# Designing a minibinder for a Prevotella bivia START-like protein

Target, a START-like domain-containing protein: MAKTINLAYELKTRSKTTVWTLIGTVIGLNKWIADSVSIEGNELTFIWGDPLRDHETRVATVVEQIPNERIRLRWYDEDCETTIEMAKNEIAENYHLLITEEVDEEETDSIINFWNSKIKRLHLITGI

Starting binder, 74 residues: SNLREEDFDPDTPFGRRLRAKRQAKAAELARRFGLEGDAAREAIEEVGDMLAENPELDEEDIELLFRILYGGDQ

Here is the predicted structure of the unmutated complex.
């Protein structure tokens, strides 16, 4: 049974351009989400691990990409989508990343752990 | 920053000075990240265009953006 998971992560930046670069470009995604991110046409390929040893590959179609707002991915051979959206806190004026995942219920903890780990990496690399 | 896009109008003395100041900062960062020749020129121009379209970016934002786009390490 598919289930929708909504995650929110605060970023210590007021720059919409910085946030969009990190979530909406191949160069930006390559810094934190995976060990390698590449694009051909409207398909993104994500690789984790060492290609010469043990690695995992996942391919997605970019089904929506709205600058400074969100990117939405549909995973190949899966009936599920991932959305990464940026939202501004109008009081603090900093940004949050809002992540929506469509996953099987038994995968919930794994998905939360994945995103927590990647956001920690994003913070370590950028300081935000 | 209270700067707006029209503040960078190259037909005004204020706009020309402000654009020059931002390009000098981009050139300083290009040198810091080891960019040379055509690569430096292209990076300075690309960041300059981003700054003109996003005048709210400050020097810390510019430095982080350079690190994301042109920094080699992960």
């Amino acid at each position: 049974m598919a289930k929708t998971i909504n995650l929110a992560y605060e970023l210590k930046t007021r720059s919409k351009t910085t946030v969009w670069t990190l979530i909406g470009t191949v160069i930006g995604l390559n810094k934190w989400i995976a060990d390698s991110v590449s694009i051909e046409g409207n398909e993104l390929t994500f690789i984790w691990g060492d290609p010469l040893r043990d690695h995992e590959t996942r391919v997605a179609t970019v089904v929506e990409q709205i600058p400074n707002e969100r990117i939405r991915l549909r995973w190949y051979d899966e009936d599920c989508e991932t959305t990464i959206e940026m939202a501004k806190n109008e009081i603090a004026e900093n940004y949050h990343l809002l992540i929506t995942e469509e996953v099987d219920e038994e995968e919930t903890d794994s998905i939360i752990n994945f995103w927590n780990s990647k956001i920690k990496r994003l913070h370590l690399i950028t300081g935000i | 920053s209270n700067l707006r896009e029209e503040d960078f109008d190259p037909d005004t003395p204020f706009g020309r000075r402000l654009r020059a100041k931002r390009q000098a900062k981009a050139a300083e960062l290009a040198r810091r990240f080891g960019l040379e020749g055509d690569a430096a020129r292209e990076a300075i121009e690309e960041v300059g265009d981003m700054l003109a379209e996003n005048p709210e970016l400050d020097e810390e934002d510019i430095e982080l953006l350079f690190r994301i786009l042109y920094g080699g390490d992960q």

The site centers on the target's helical residues T17, T18, T21 and L22, with K31 and T126 also involved. The binder meets it with helix 3 and the flanking loops. All structures and binding effects here are computed, and none has been tested experimentally.

Substitutions are always in the binder. Each variant is made from the working design, the best so far, and replaces it only by coming out ahead in the prediction.

## 1. L64N + Q74E

L64 in helix 3 rests against target T18 and T126, while loop residue Q74 has no lasting contact. What happens when one turns polar and the other acidic?

Prediction: The pair is predicted to diminish binding, and the binder's placement becomes uncertain. Asparagine probably replaces leucine's nonpolar surface poorly, though Q74E may contribute.

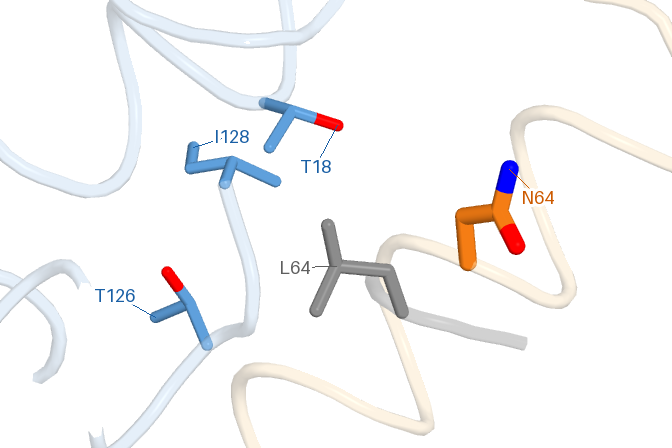
L64N beside target T18, T126 and I128, with the old side chain gray, the new one orange and target residues blue. Here and below, any dashes link polar atoms that lie close in one sampled model; the description keeps to bonds found in a majority of the models.

## 2. E56L + R67K

Loop residue E56 grazes target K16, and R67 in helix 3 hydrogen-bonds to the target's T126 backbone. Can leucine and lysine take over?

Prediction: This variant comes out behind, with no reliable binding arrangement. The shorter lysine may miss the backbone bond, but either substitution could be responsible.

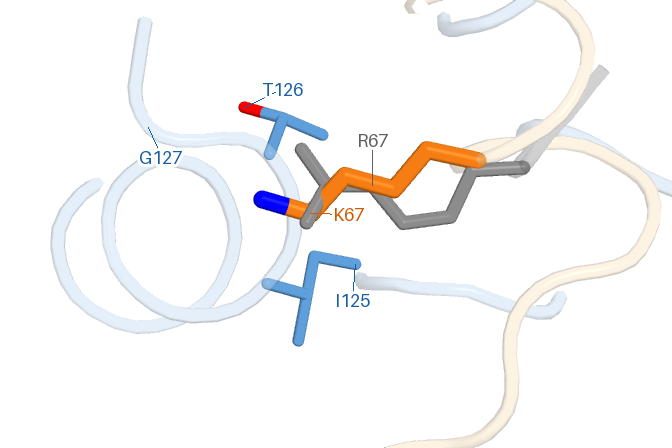
R67K beside target I125, T126 and G127.

## 3. E56P + L65M

E56 lightly touches target K16, and L65 in helix 3 lies against target T17 and T21. How do proline and methionine fare?

Prediction: Together they are predicted to destabilize the complex, leaving its geometry unresolved. Proline may constrain the loop awkwardly, or flexible methionine may fit less snugly than leucine.

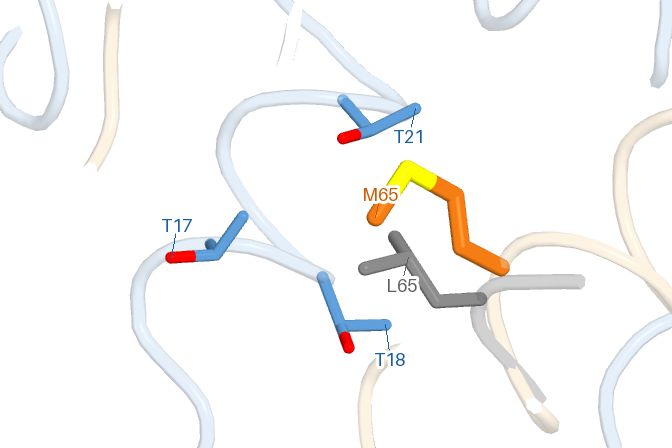
L65M beside target T17, T18 and T21.

## 4. L57F + G71D

In the loops flanking helix 3, L57 contacts target T17, and G71's backbone hydrogen-bonds to target K31. What do larger residues do here?

Prediction: They are predicted to diminish binding, and the model cannot place the binder reliably. Phenylalanine may crowd target T17, or the backbone bond may need glycine's flexibility.

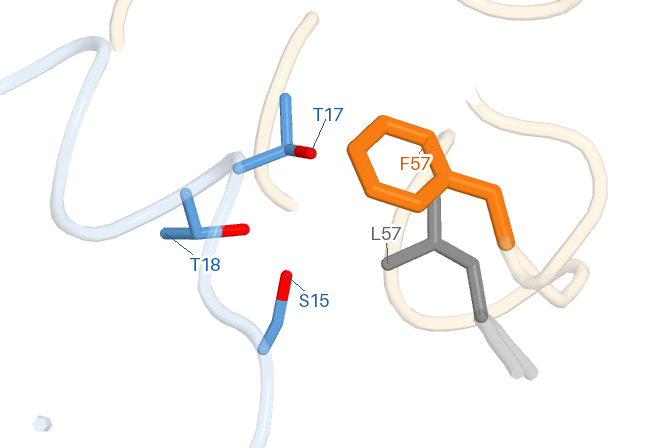
L57F beside target S15, T17 and T18.

## 5. R22L + G72P

Neither R22 in the binder's helix 1 nor loop residue G72 touches the target consistently. Does changing them matter?

Prediction: The pair is predicted to boost binding and enters the working design. Binder L22 stays off the interface, and P72 just brushes target K31. Such slim contact explains little, though proline might steady the loop.

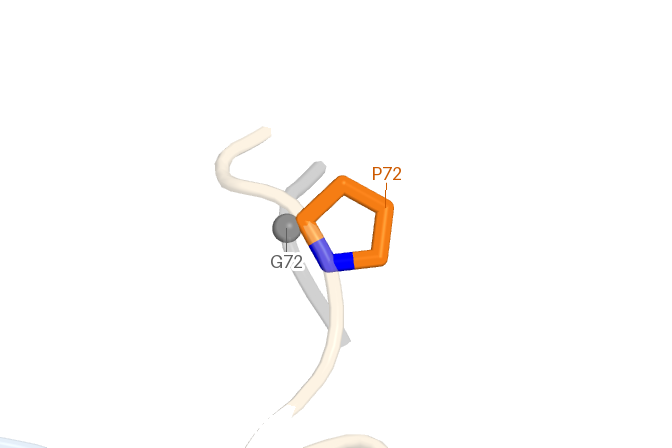
G72P, with no target residue near enough to draw.

## 6. E56D + L65H

E56 now skims target K16 and T17, while L65 sits against target T17, T18 and T21. What follows from a shorter acid and a polar ring?

Prediction: The variant comes out far behind and lacks a dependable fit. Histidine plausibly suits the threonine methyl groups less well than leucine does, although E56D is not tested separately.

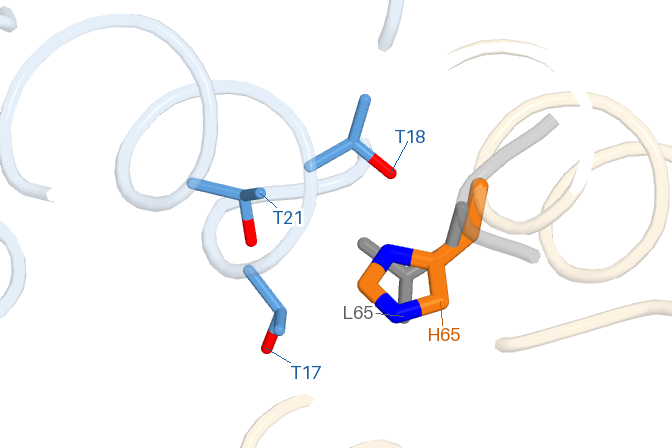
L65H beside target T17, T18 and T21.

## 7. D61F

D61 in helix 3 lies against target S15. How does an aromatic ring do in its place?

Prediction: This single substitution is predicted to diminish binding sharply, with no clear docking position. Phenylalanine is bulky and cannot hydrogen-bond through its side chain, a likely mismatch for this hydroxyl-rich patch.

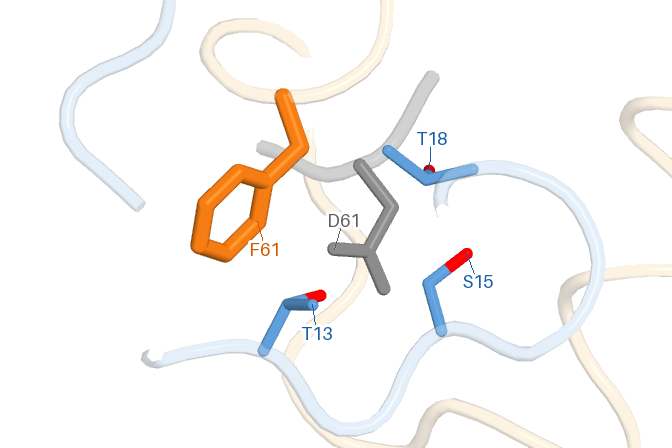
D61F beside target T13, S15 and T18.

## 8. R67F + I68Y

In helix 3, R67 now only grazes target K31, I125 and T126, while I68 contacts target L22. What is the effect of two aromatics?

Prediction: They are predicted to destabilize the complex greatly, and its arrangement is uncertain. Tyrosine may be too large for isoleucine's place, or R67's polar tip may be missed.

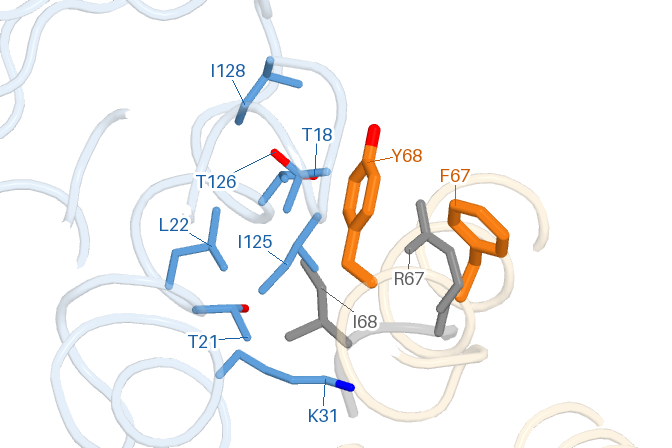
I68Y and R67F beside target T18, T21, L22, K31, I125 and T126.

## 9. D11N

Loop residue D11 makes no regular contact with the target. What does removing its charge do?

Prediction: Binding is predicted to stay about the same, so the working design keeps D11. N11 also stays clear of the target, which probably explains the indifference.

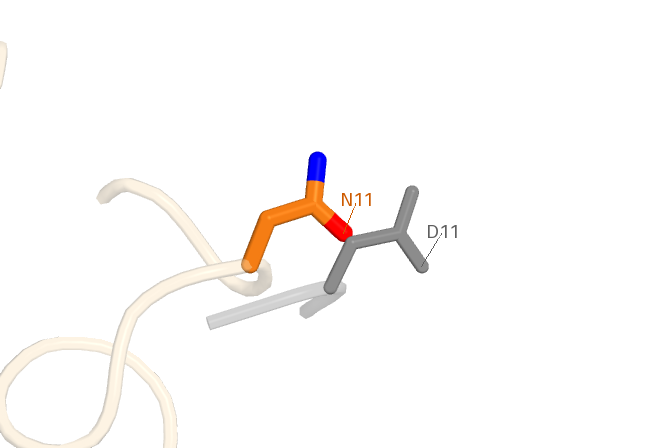
D11N, with the old binder overlaid on the new pose and no target residue close enough to show.

## 10. N54D + L57E + D61Y

Loop residue N54 hydrogen-bonds to target T17, L57 leans on that same threonine, and D61 meets target S15. How do two new acids and a tyrosine fare?

Prediction: The trio comes out behind, without a trustworthy placement. Tyrosine may repeat phenylalanine's mismatch at 61, and glutamate may cost nonpolar contact at 57. The individual effects cannot be separated here.

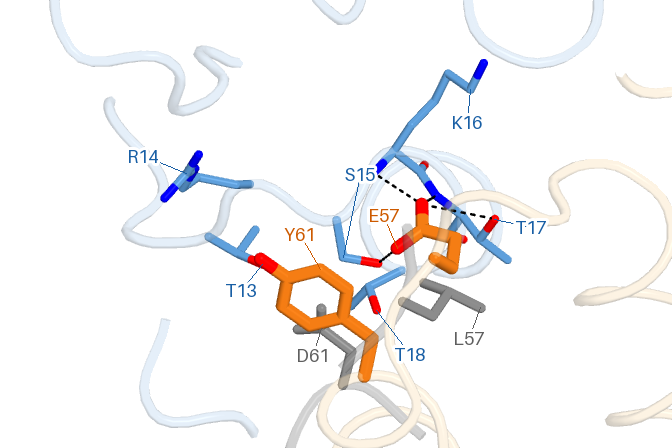
D61Y and L57E beside target T13 through T18.

## 11. D61R + Q74G

D61 contacts target S15, and Q74 now rests on target I125. What if the first becomes positive and the second loses its side chain?

Prediction: A large drop in binding is predicted, and the binder finds no settled position. Arginine may be too long or unsuitably charged near target K16, while glycine gives up Q74's packing.

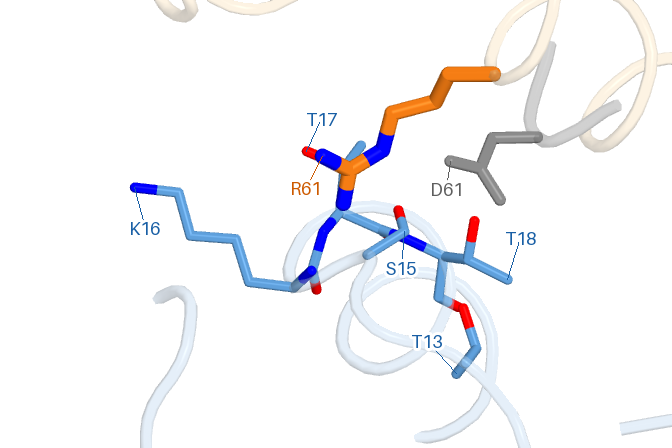
D61R, overlaid on the earlier design's pose, beside target T13 and S15 through T18.

## 12. N54D

N54 hydrogen-bonds to target T17. What does aspartate do here on its own?

Prediction: It is predicted to boost binding greatly and joins the working design. D54 keeps a bond to target T17, adds bonding to its backbone and nestles against target K16. A carboxylate probably suits the start of this target helix, with its exposed backbone NH groups and nearby lysine. Variant 10's loss therefore likely came from L57E, D61Y or both.

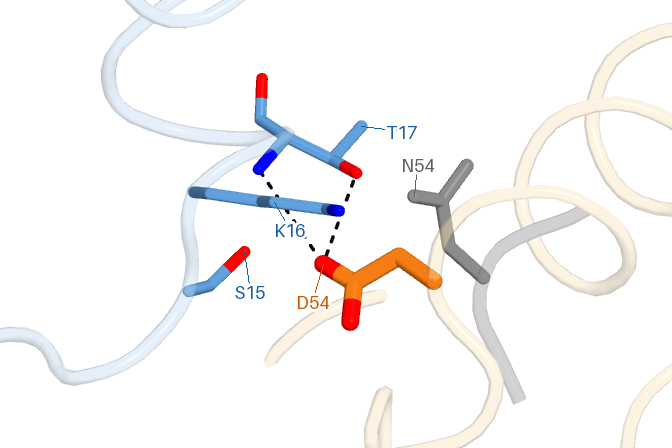
N54D beside target S15, K16 and T17.

## 13. D54P + Q74M

D54 engages target K16 and T17. Q74 now hydrogen-bonds to the target's N30 backbone and touches target K31 and R121. Can nonpolar residues serve instead?

Prediction: This variant falls far behind in the prediction, its placement unresolved. Neither new side chain can reproduce the hydrogen bonds, and variant 12 suggests those at 54 matter.

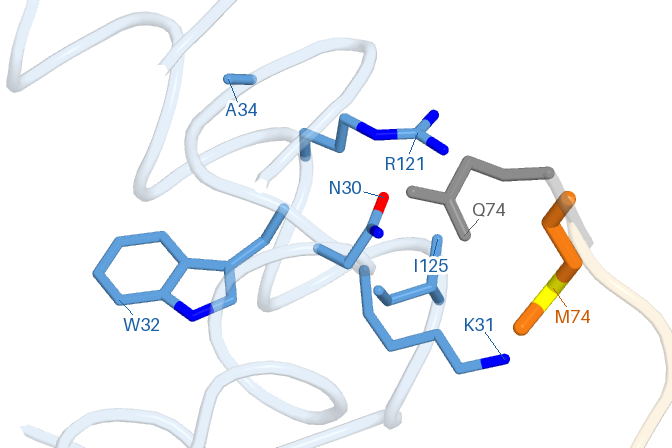
Q74M beside target N30, K31, W32, R121 and I125.

## 14. D61P + L65F + L69K

Along helix 3, D61 skims target T13, S15 and T18, L65 covers target T17, T18 and T21, and L69 meets target T21. What happens when all three change?

Prediction: The complex is predicted to be strongly destabilized, with no convincing geometry. Proline could distort the helix, phenylalanine could crowd the threonines, and lysine brings charge to a nonpolar contact.

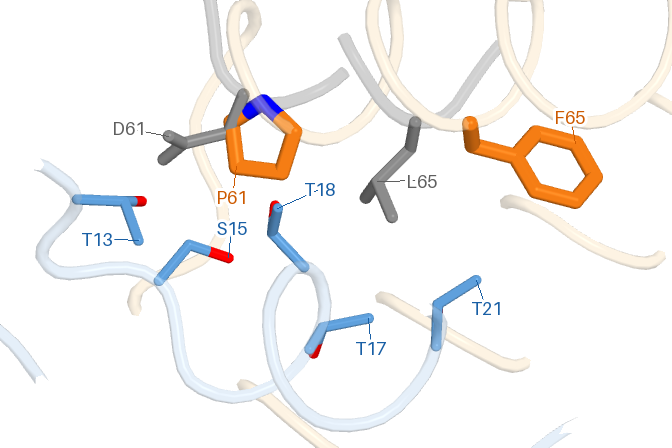
L65F and D61P beside target T13, S15, T17, T18 and T21.

## 15. A26I + D61E

A26 in helix 1 lies off the interface, and D61 only lightly touches target T13, S15 and T18. What comes of enlarging both?

Prediction: The pair comes out ahead and is carried forward. I26 makes no steady contact, but E61 hydrogen-bonds to target T13 and T18 and presses against target S15. The longer acid probably reaches those hydroxyls better, though A26I may also contribute.

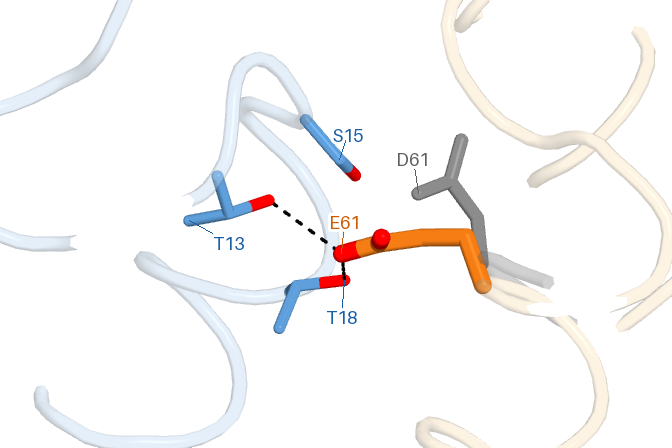
D61E beside target T13, S15 and T18.

## 16. L64A + D73L

L64 packs against target T18 and T126, and loop residue D73 brushes target K31. How do alanine and leucine compare?

Prediction: They are predicted to diminish binding severely, leaving the docking uncertain. Alanine likely leaves a gap, consistent with variant 1, although losing an acid near target K31 could also hurt.

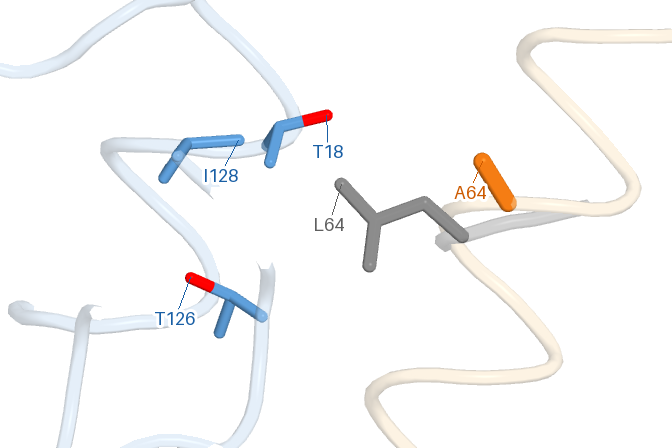
L64A beside target T18, T126 and I128.

## 17. F14A + E45Q + E56W

F14 in the binder's helix 1 and E45 in helix 2 have no stable target contacts, while E56 now lies against target R14 and S15. What does this combination do?

Prediction: It is predicted to stabilize the complex, and all three substitutions are kept. Binder A14 and Q45 remain off the interface, and W56 touches the same target residues as E56 did. Its broad ring may cover target R14 better, but the contacts alone do not explain the gain.

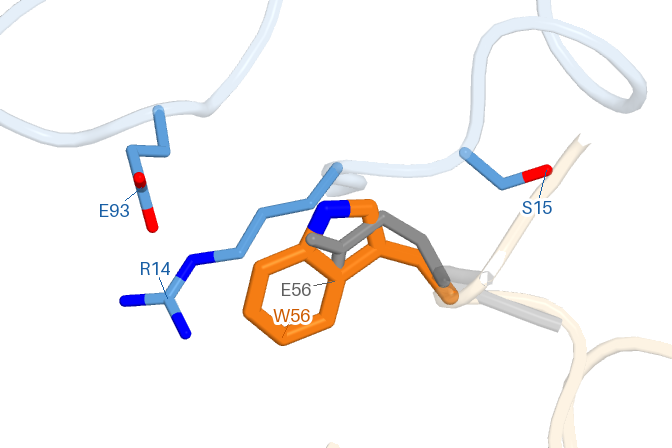
E56W beside target R14, S15 and E93.

## The resulting design

Variant 17 is the best overall, far ahead of the start in the prediction and with a confidently modeled interface. It carries F14A + R22L + A26I + E45Q + N54D + E56W + D61E + G72P.

Final binder: SNLREEDFDPDTPAGRRLRAKLQAKIAELARRFGLEGDAAREAIQEVGDMLAEDPWLDEEEIELLFRILYGPDQ

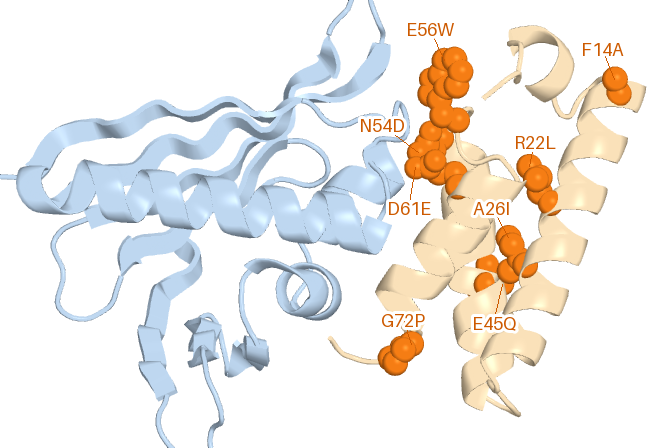
The final complex, with the target pale blue, the binder pale orange and side chains that differ from the start as orange spheres.

## What this target wants

The predictions favor acidic hydrogen-bond acceptors around the start of the target's K16 helix. Aspartate at binder position 54 has the clearest support, finally bonding to target S15, T17 and the K16 and T17 backbone. Glutamate at 61 reaches target T13 and T18, whereas variants with an aromatic, arginine or proline there come out behind.

They also favor keeping medium-sized aliphatic side chains at binder L57, L64, L65, I68 and L69, covering target T17, T18, T21, L22 and T126. Polar, smaller or aromatic replacements look best avoided, and so does methionine at 65, though each was tested alongside other substitutions.

At the edges, the favored design places W56 against target R14 and S15, bonds the G71 and P72 backbone to target K31, rests Q74 on target I125 and retains R67. None of these is tested alone, so they are more tentative preferences.